The surface we are looking at belongs to a bacterial phosphohistidine phosphatase. It is built largely from loops and the ends of helices, with hydrophobic patches set among charged side chains. Our 77-residue minibinder covers it mainly with its first and fifth helices and its tail. None of these binders has been made or assayed, so every structure and binding effect here is a prediction.

The target's sequence: MTKRLTLLRHAKSSWRDPDLTDFDRPLNKRGQRDAPMMGRRLAKRGFAPDLFLVSPALRTRLTAEIIAEQLEVDIGKLSFDHGIYLAGAHELINLLRCIDEQLQDVLLIGHNPGITDLANYLVGACIENVPTCGVFSVSLPITSWRDLEGTAGNLLFYDYPKKHIEP

The starting binder, our first baseline: SLEREQFVLARTAYLHGQREFNKVLEIFKKLFPNELFQKFKKALKSGDLEKVLKVFSSFSKEQVKKFMKAMHEVYGL

Predicted starting complex, target first:
């Protein structure tokens, strides 16, 4: 009767090597620490998405792989779509409206400002900035992904690295 | 491809620029000649993504990387 959509902004990345393109930037030391930590928090919640929908940029791909490892999710559940790379909320909504209707619980791993803007759109929030490795999960009172646009969702949880790094 | 890189950069500049117009303009101004800056400012002010894309369609790989890096330093792309 409901769909679940979880939005995750990639873990913190590095541009220490100036010869890299944006697409090829890896995670930095902070991102390498934060991604497994956030994955463990998701595992403790019993988070078990049907599909990871992921930007193919290296930083989003590495984040997805680390999260999948922590959740013990098969690599075959990762789906890469270049349309997510630095996409805005409108493009993300259009992509989501076309996914397999049998999917009930989808994790989207992407970039700002699209991730922040989509999170705000879905629940009517005013978040200034979803931080790197931030995760925003909503339930949607829809039976078809095609109805996503124009639907008010209910926030299930919003978590991010600095919320829990310090005791 | 360069064309895809130009597209995603232009879209990134557009999305941030619609929200923080002057901030994005200052990033561009620091990197490029005034003539190109004025074209970008006009395109961004229009609110039309296609006009912004047109500005970036002539960017070299070096120009794309330079502006992408500067945008990243401000916005954490």
């Amino acid at each position: 009767m409901t769909k679940r959509l979880t939005l995750l902004r990639h873990a913190k990345s590095s541009w220490r090597d100036p010869d890299l393109t944006d697409f090829d930037r890896p995670l930095n030391k902070r991102g390498q620490r934060d991604a497994p930590m956030m994955g463990r928090r998701l595992a403790k919640r019993g988070f078990a998405p049907d599909l990871f929908l992921v930007s193919p940029a290296l930083r989003t791909r590495l984040t997805a792989e680390i999260i999948a490892e922590q959740l013990e999710v098969d690599i075959g559940k990762l789906s890469f779509d270049h349309g997510i790379y630095l996409a805005g909320a409108h493009e993300l909504i259009n992509l989501l409206r076309c996914i397999d209707e049998q999917l009930q619980d989808v994790l989207l791993i992407g970039h700002n400002p699209g991730i922040t803007d989509l999170a705000n759109y879905l629940v009517g929030a005013c978040i200034e900035n979803v931080p790197t490795c931030g995760v925003f999960s909503v339930s949607l009172p829809i039976t078809s992904w095609r109805d996503l646009e124009g639907t008010a969702g209910n926030l299930l949880f919003y978590d991010y690295p600095k919320k829990h790094i310090e005791p | 491809s360069l064309e895809r890189e130009q597209f995603v950069l232009a879209r990134t500049a557009y999305l941030h620029g619609q929200r923080e117009f002057n901030k994005v303009l200052e990033i561009f101004k620091k990197l490029f000649p005034n003539e190109l800056f004025q074209k970008f400012k006009k395109a961004l002010k229009s609110g039309d993504l296609e006009k912004v894309l047109k500005v970036f369609s002539s960017f070299s790989k070096e120009q794309v990387k330079k502006f992408m890096k500067a945008m990243h330093e401000v916005y954490g792309l």

We begin with methionine in place of Leu15 on the binder's first helix, which is expected to give a much weaker binder. Leucine rests against the target's Gly88 and Pro113, whereas the mutant cannot be placed reliably. That shallow patch may need a compact, branched side chain.

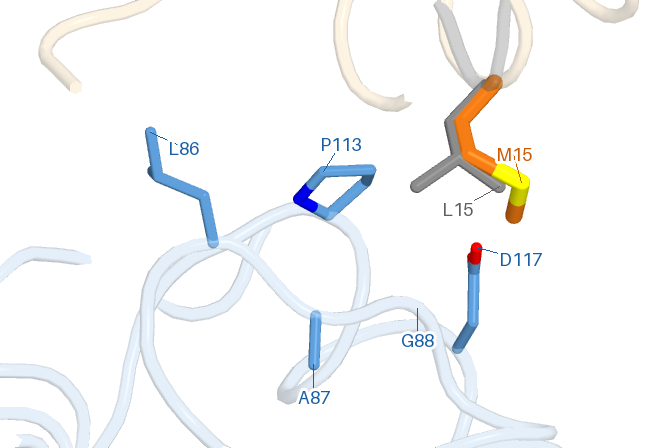
Methionine in place of Leu15, laid onto the earlier pose near the target's Gly88 and Pro113, with the old side chain gray, the new one orange and target residues blue. Here and below, any dashes link polar atoms that lie close in one sampled model; only those that persist from model to model count as bonds in the text.

With tyrosine in place of neighboring His16, we expect a stronger binder. Histidine touches the target's Pro113, and tyrosine keeps that contact while reaching Asn112 too. The larger ring probably covers more of this surface. This becomes the baseline.

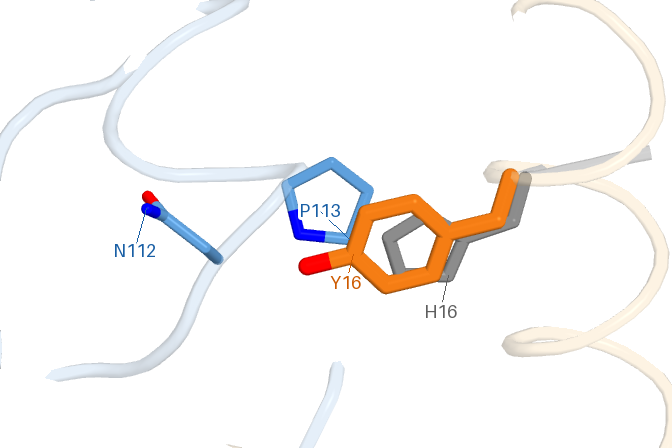
Tyrosine in place of His16, beside the target's Asn112 and Pro113.

Lysine in place of Arg11, on the same helix, is expected to make a stronger binder. Lysine keeps the salt bridge to the target's Glu91 and the hydrogen bond to Leu86's backbone, but lets go of Tyr85 and Ala87. The binder's Glu5 and Val8 gain contacts around the target's Asp22, while the fifth helix loses some, so the smaller charged group may let the binder settle differently. We carry it forward.

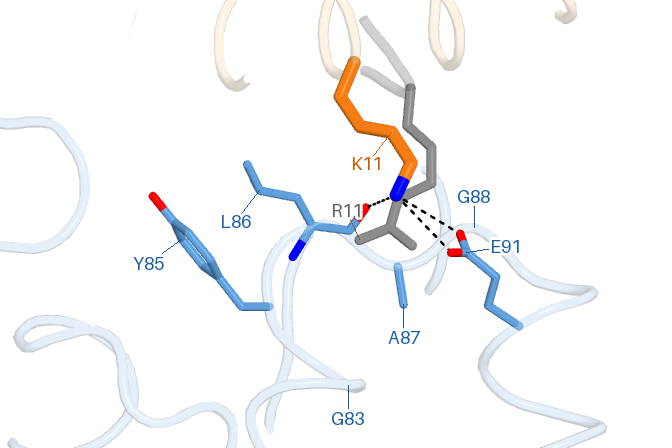
Lysine in place of Arg11, near the target's Leu86 and Glu91.

The next candidate has alanine in place of Val8, arginine in place of Lys11 and arginine in place of Tyr75, and is expected to be a far weaker binder. Alanine only grazes the target's Tyr85 and Leu86, Arg11 keeps lysine's partners, and position 75 loses its backbone hydrogen bond to the target's Arg9. The whole binder shifts, and we cannot single out one cause.

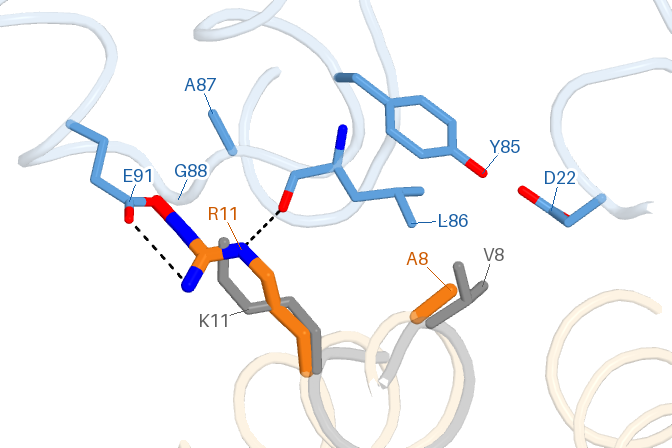
Arginine in place of Lys11 and alanine in place of Val8, with the target's Asp22, Tyr85, Leu86 and Glu91.

Back on the baseline, glutamine in place of Tyr75 is also expected to yield a much weaker binder. The backbone bond to the target's Arg9 goes, glutamine merely brushes Asn129, and the fifth helix loses polar links to Asp19 and Trp15. Perhaps the tyrosine ring holds the end of this helix in position, which could bear on the previous candidate too.

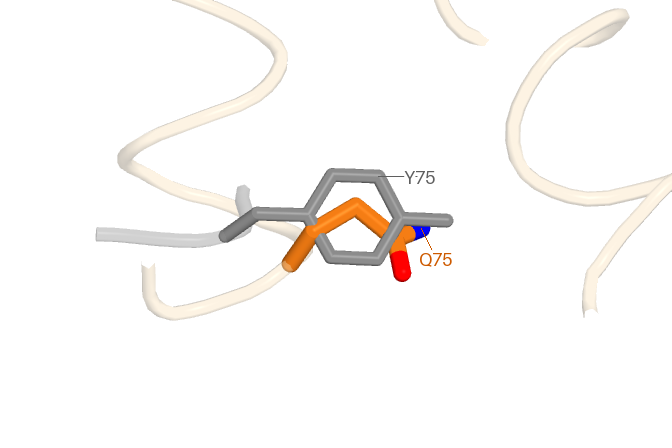
Glutamine in place of Tyr75, with no target residue near enough to draw.

Now take arginine in place of Lys11, methionine in place of Glu20 and threonine in place of Lys65. We expect a far weaker binder. In the baseline, the lysines pair with the target's Glu91 and Asp19, while Glu20, in a loop, has no lasting partner. The mutant finds no dependable docking position, so its contacts cannot explain the result.

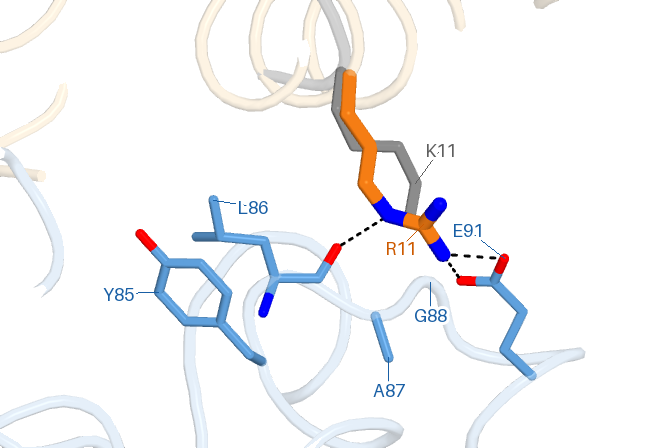
Arginine in place of Lys11, near the target's Leu86 and Glu91.

Alanine in place of Val8, isoleucine in place of Phe56 and leucine in place of Lys69 together give what is expected to be a stronger binder. Alanine keeps the target's Asp22 but gives up Tyr85 and Leu86, and position 56, on the fourth helix, makes no consistent contact either way. Leucine settles against the target's Trp15, which lysine only skimmed. That hydrophobic pairing is a plausible reason, though nothing isolates it, and it comes as Tyr75's backbone bond disappears. All three mutations join the baseline.

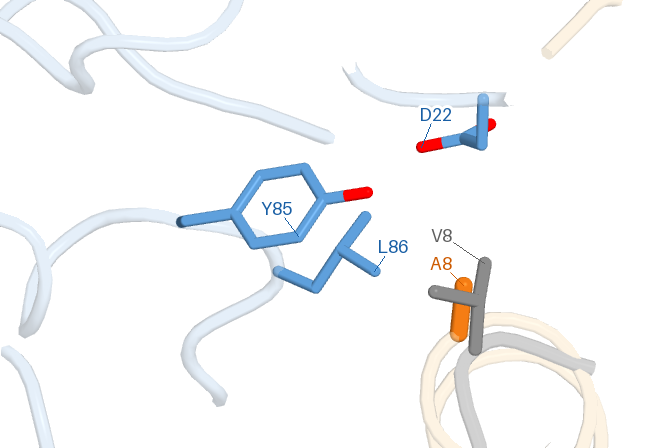
Alanine in place of Val8, beside the target's Asp22, Tyr85 and Leu86.

Asparagine in place of His72, on the fifth helix, is expected to leave binding about the same. Both side chains lie against the target's Trp15 and hydrogen-bond to it, so an amide seems able to do the ring's job. The baseline keeps histidine.

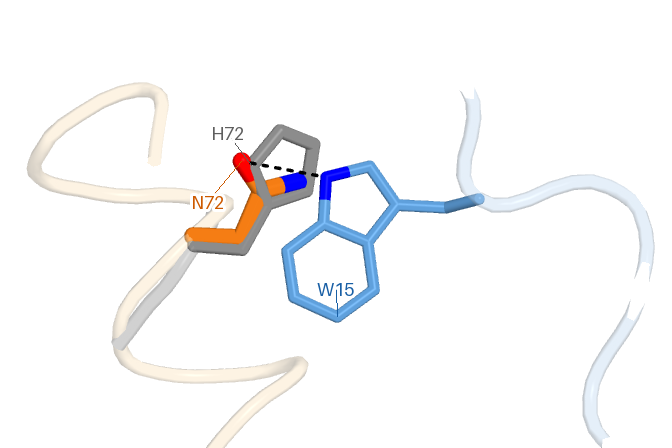
Asparagine in place of His72, against the target's Trp15.

One turn earlier, isoleucine in place of Met68 is expected to be an equally good binder. Either residue offers a nonpolar surface to the target's Trp15, apparently with little preference for shape. Methionine stays.

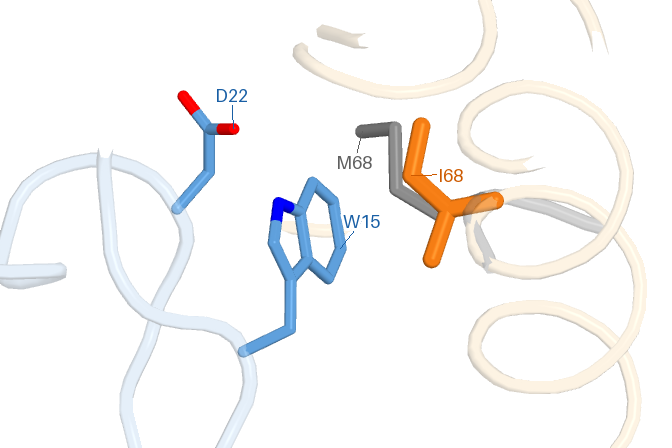
Isoleucine in place of Met68, near the target's Trp15 and Asp22.

For tyrosine in place of Lys65, we expect little change in binding. Lysine's salt bridge to the target's Asp19 and hydrogen bond to Pro18's backbone give way to ring contacts with Trp15 and Pro18. The trade looks roughly even, and the baseline holds.

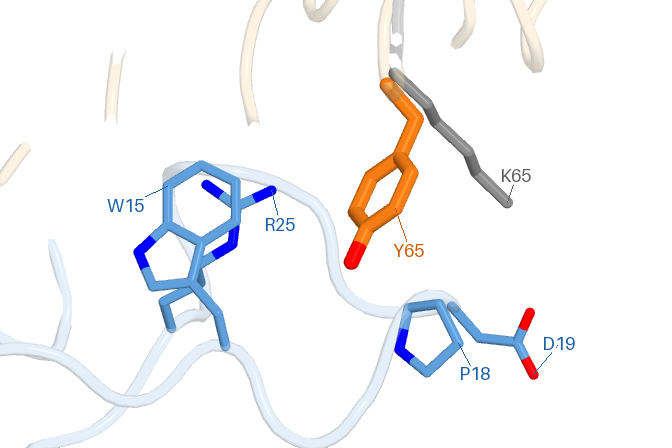
Tyrosine in place of Lys65, among the target's Trp15, Pro18 and Asp19.

A candidate with isoleucine in place of Glu5, phenylalanine in place of Ala8 and glutamate in place of Gly76 is expected to be a much weaker binder. Isoleucine still touches the target's Thr21 but cannot hydrogen-bond to Asp22's backbone. Phenylalanine reaches Leu86, and the new glutamate in the tail pairs with the target's Lys12, while the binder's Lys65 loses its salt bridge. Crowding at position 8 or a stiffer tail might outweigh the additions, but the contacts do not settle it.

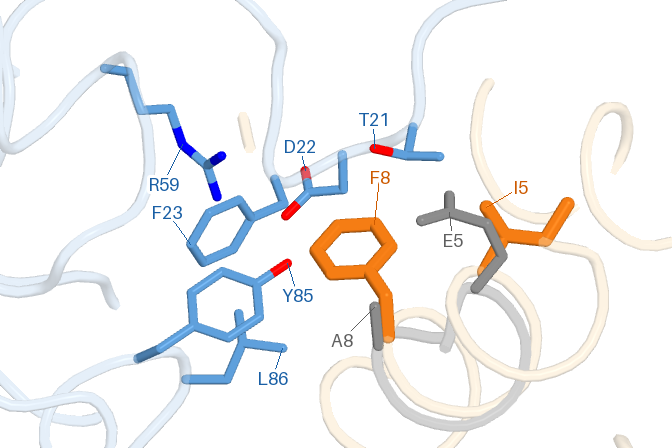
Phenylalanine in place of Ala8 and isoleucine in place of Glu5, near the target's Thr21, Asp22 and Leu86.

With aspartate in place of Glu5, lysine in place of Arg19 and histidine in place of Lys65, we expect a comparable binder. Aspartate preserves glutamate's contacts, and lysine keeps the salt bridge to the target's Asp117 while releasing Pro113 and Glu128. Histidine rests on Pro18, and the binder's Lys61 takes over the pairing with Asp19, perhaps compensating. The baseline is unchanged.

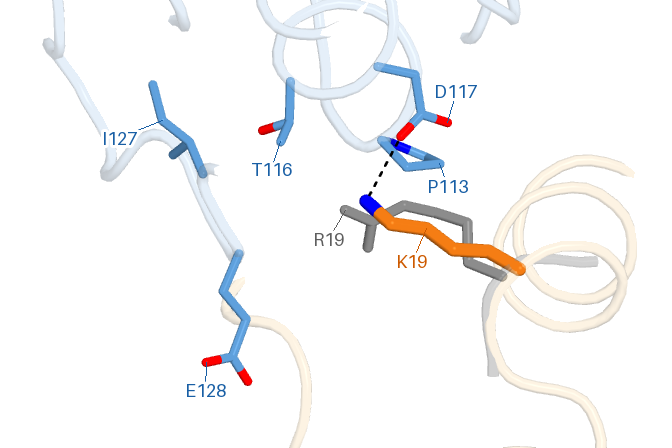
Lysine in place of Arg19, with the target's Pro113, Asp117 and Glu128.

Next come tyrosine in place of Lys65, glutamate in place of Met68 and phenylalanine in place of Leu77, expected to make a weaker binder. All three touch the target's Trp15, and position 77 adds a backbone bond to Ser13. Glutamate pairs with the target's Arg25 but also sits close to the like-charged Asp22. Since the tyrosine was neutral alone, suspicion falls on that repulsion or on the bulkier tail.

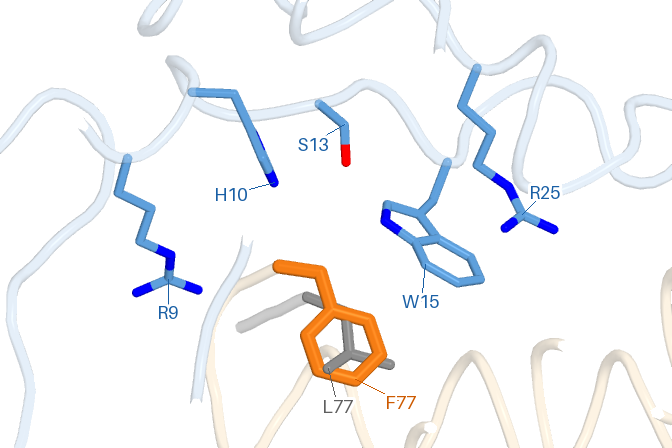
Phenylalanine in place of Leu77, near the target's Ser13 and Trp15.

Leucine in place of Lys11 is expected to produce a far weaker binder. Lysine bonds to the target's Glu91 and Leu86's backbone, and with leucine no convincing complex emerges. A hydrocarbon side chain can make neither bond, which probably explains the drop.

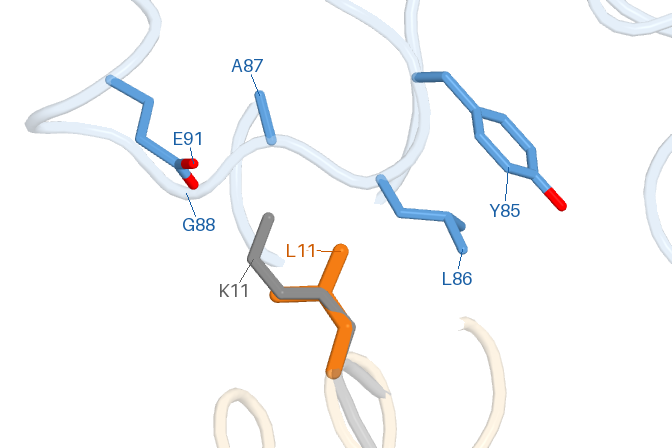
Leucine in place of Lys11, laid onto the earlier pose near the target's Leu86 and Glu91.

With serine in place of Arg19, at the end of the first helix, the candidate is expected to be about as strong a binder as the baseline. Arginine engages the target's Pro113, Asp117 and Glu128, while serine holds on to none of them. Those contacts seem to add little overall, perhaps because water competes for them. We keep arginine.

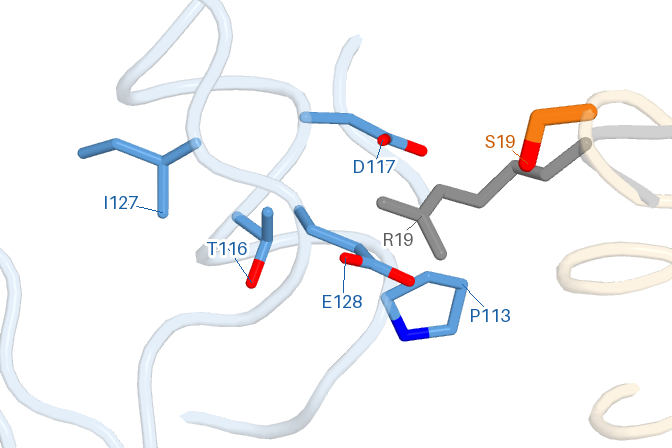
Serine in place of Arg19, with the target's Pro113, Asp117 and Glu128.

We expect a similar binder from asparagine in place of Glu5. It touches the target's Thr21 and bonds to Asp22's backbone just as glutamate does, suggesting that the charge is unnecessary. The baseline stands.

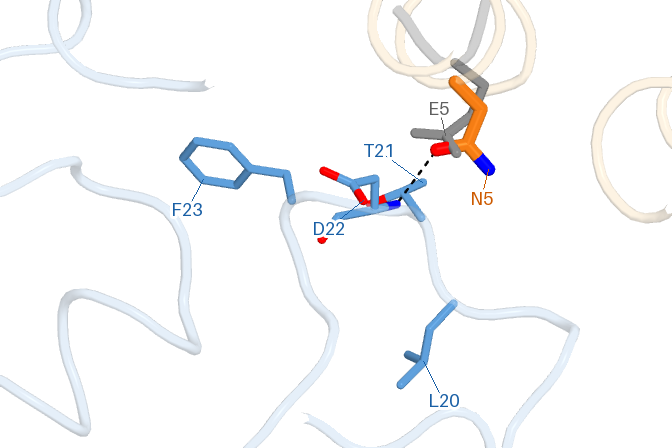
Asparagine in place of Glu5, beside the target's Thr21 and Asp22.

Glutamine in place of Leu77, at the binder's tip, is expected to be a weaker binder. It gains a backbone hydrogen bond to the target's Ser13 but gives up leucine's contact with Trp15, and that hydrophobic cover is probably worth more.

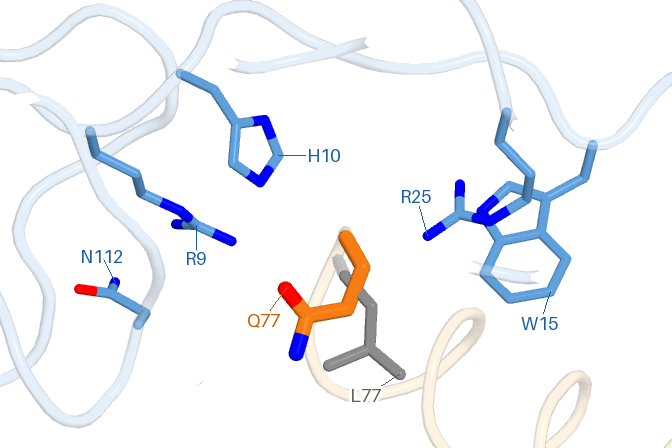
Glutamine in place of Leu77, near the target's Trp15 and Arg25.

The best design is therefore our current baseline, carrying Ala8, Lys11, Tyr16, Ile56 and Leu69. Its interface is modelled with confidence, and it is expected to be a much stronger binder than the starting design.

Its sequence: SLEREQFALAKTAYLYGQREFNKVLEIFKKLFPNELFQKFKKALKSGDLEKVLKVISSFSKEQVKKFMLAMHEVYGL

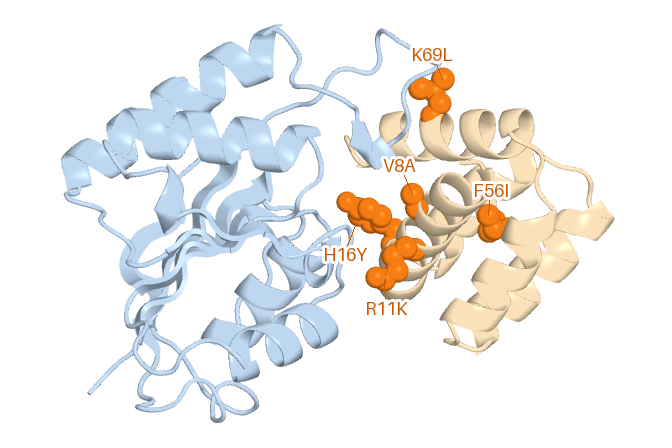
The final complex, with the target pale blue, the binder pale orange and side chains that differ from the start as orange spheres.

So what does this target want? On the binder's first helix, the predictions favor lysine at 11 for the target's Glu91 and Leu86 backbone, leucine at 15 against Gly88 and Pro113, and tyrosine at 16 over Asn112 and Pro113. On the fifth helix and tail, they favor surrounding the target's Trp15 with nonpolar side chains at 68, 69 and 77 and a hydrogen-bonding one at 72, while keeping Tyr75. Binder positions 19 and 65 look tolerant, and position 5 accepts several polar residues.

The predictions argue against leucine at 11, methionine at 15 and glutamine at 75 or 77. Less certainly, because these came with other mutations, they discourage bulk at 8, an acid at 68 and replacing Gly76.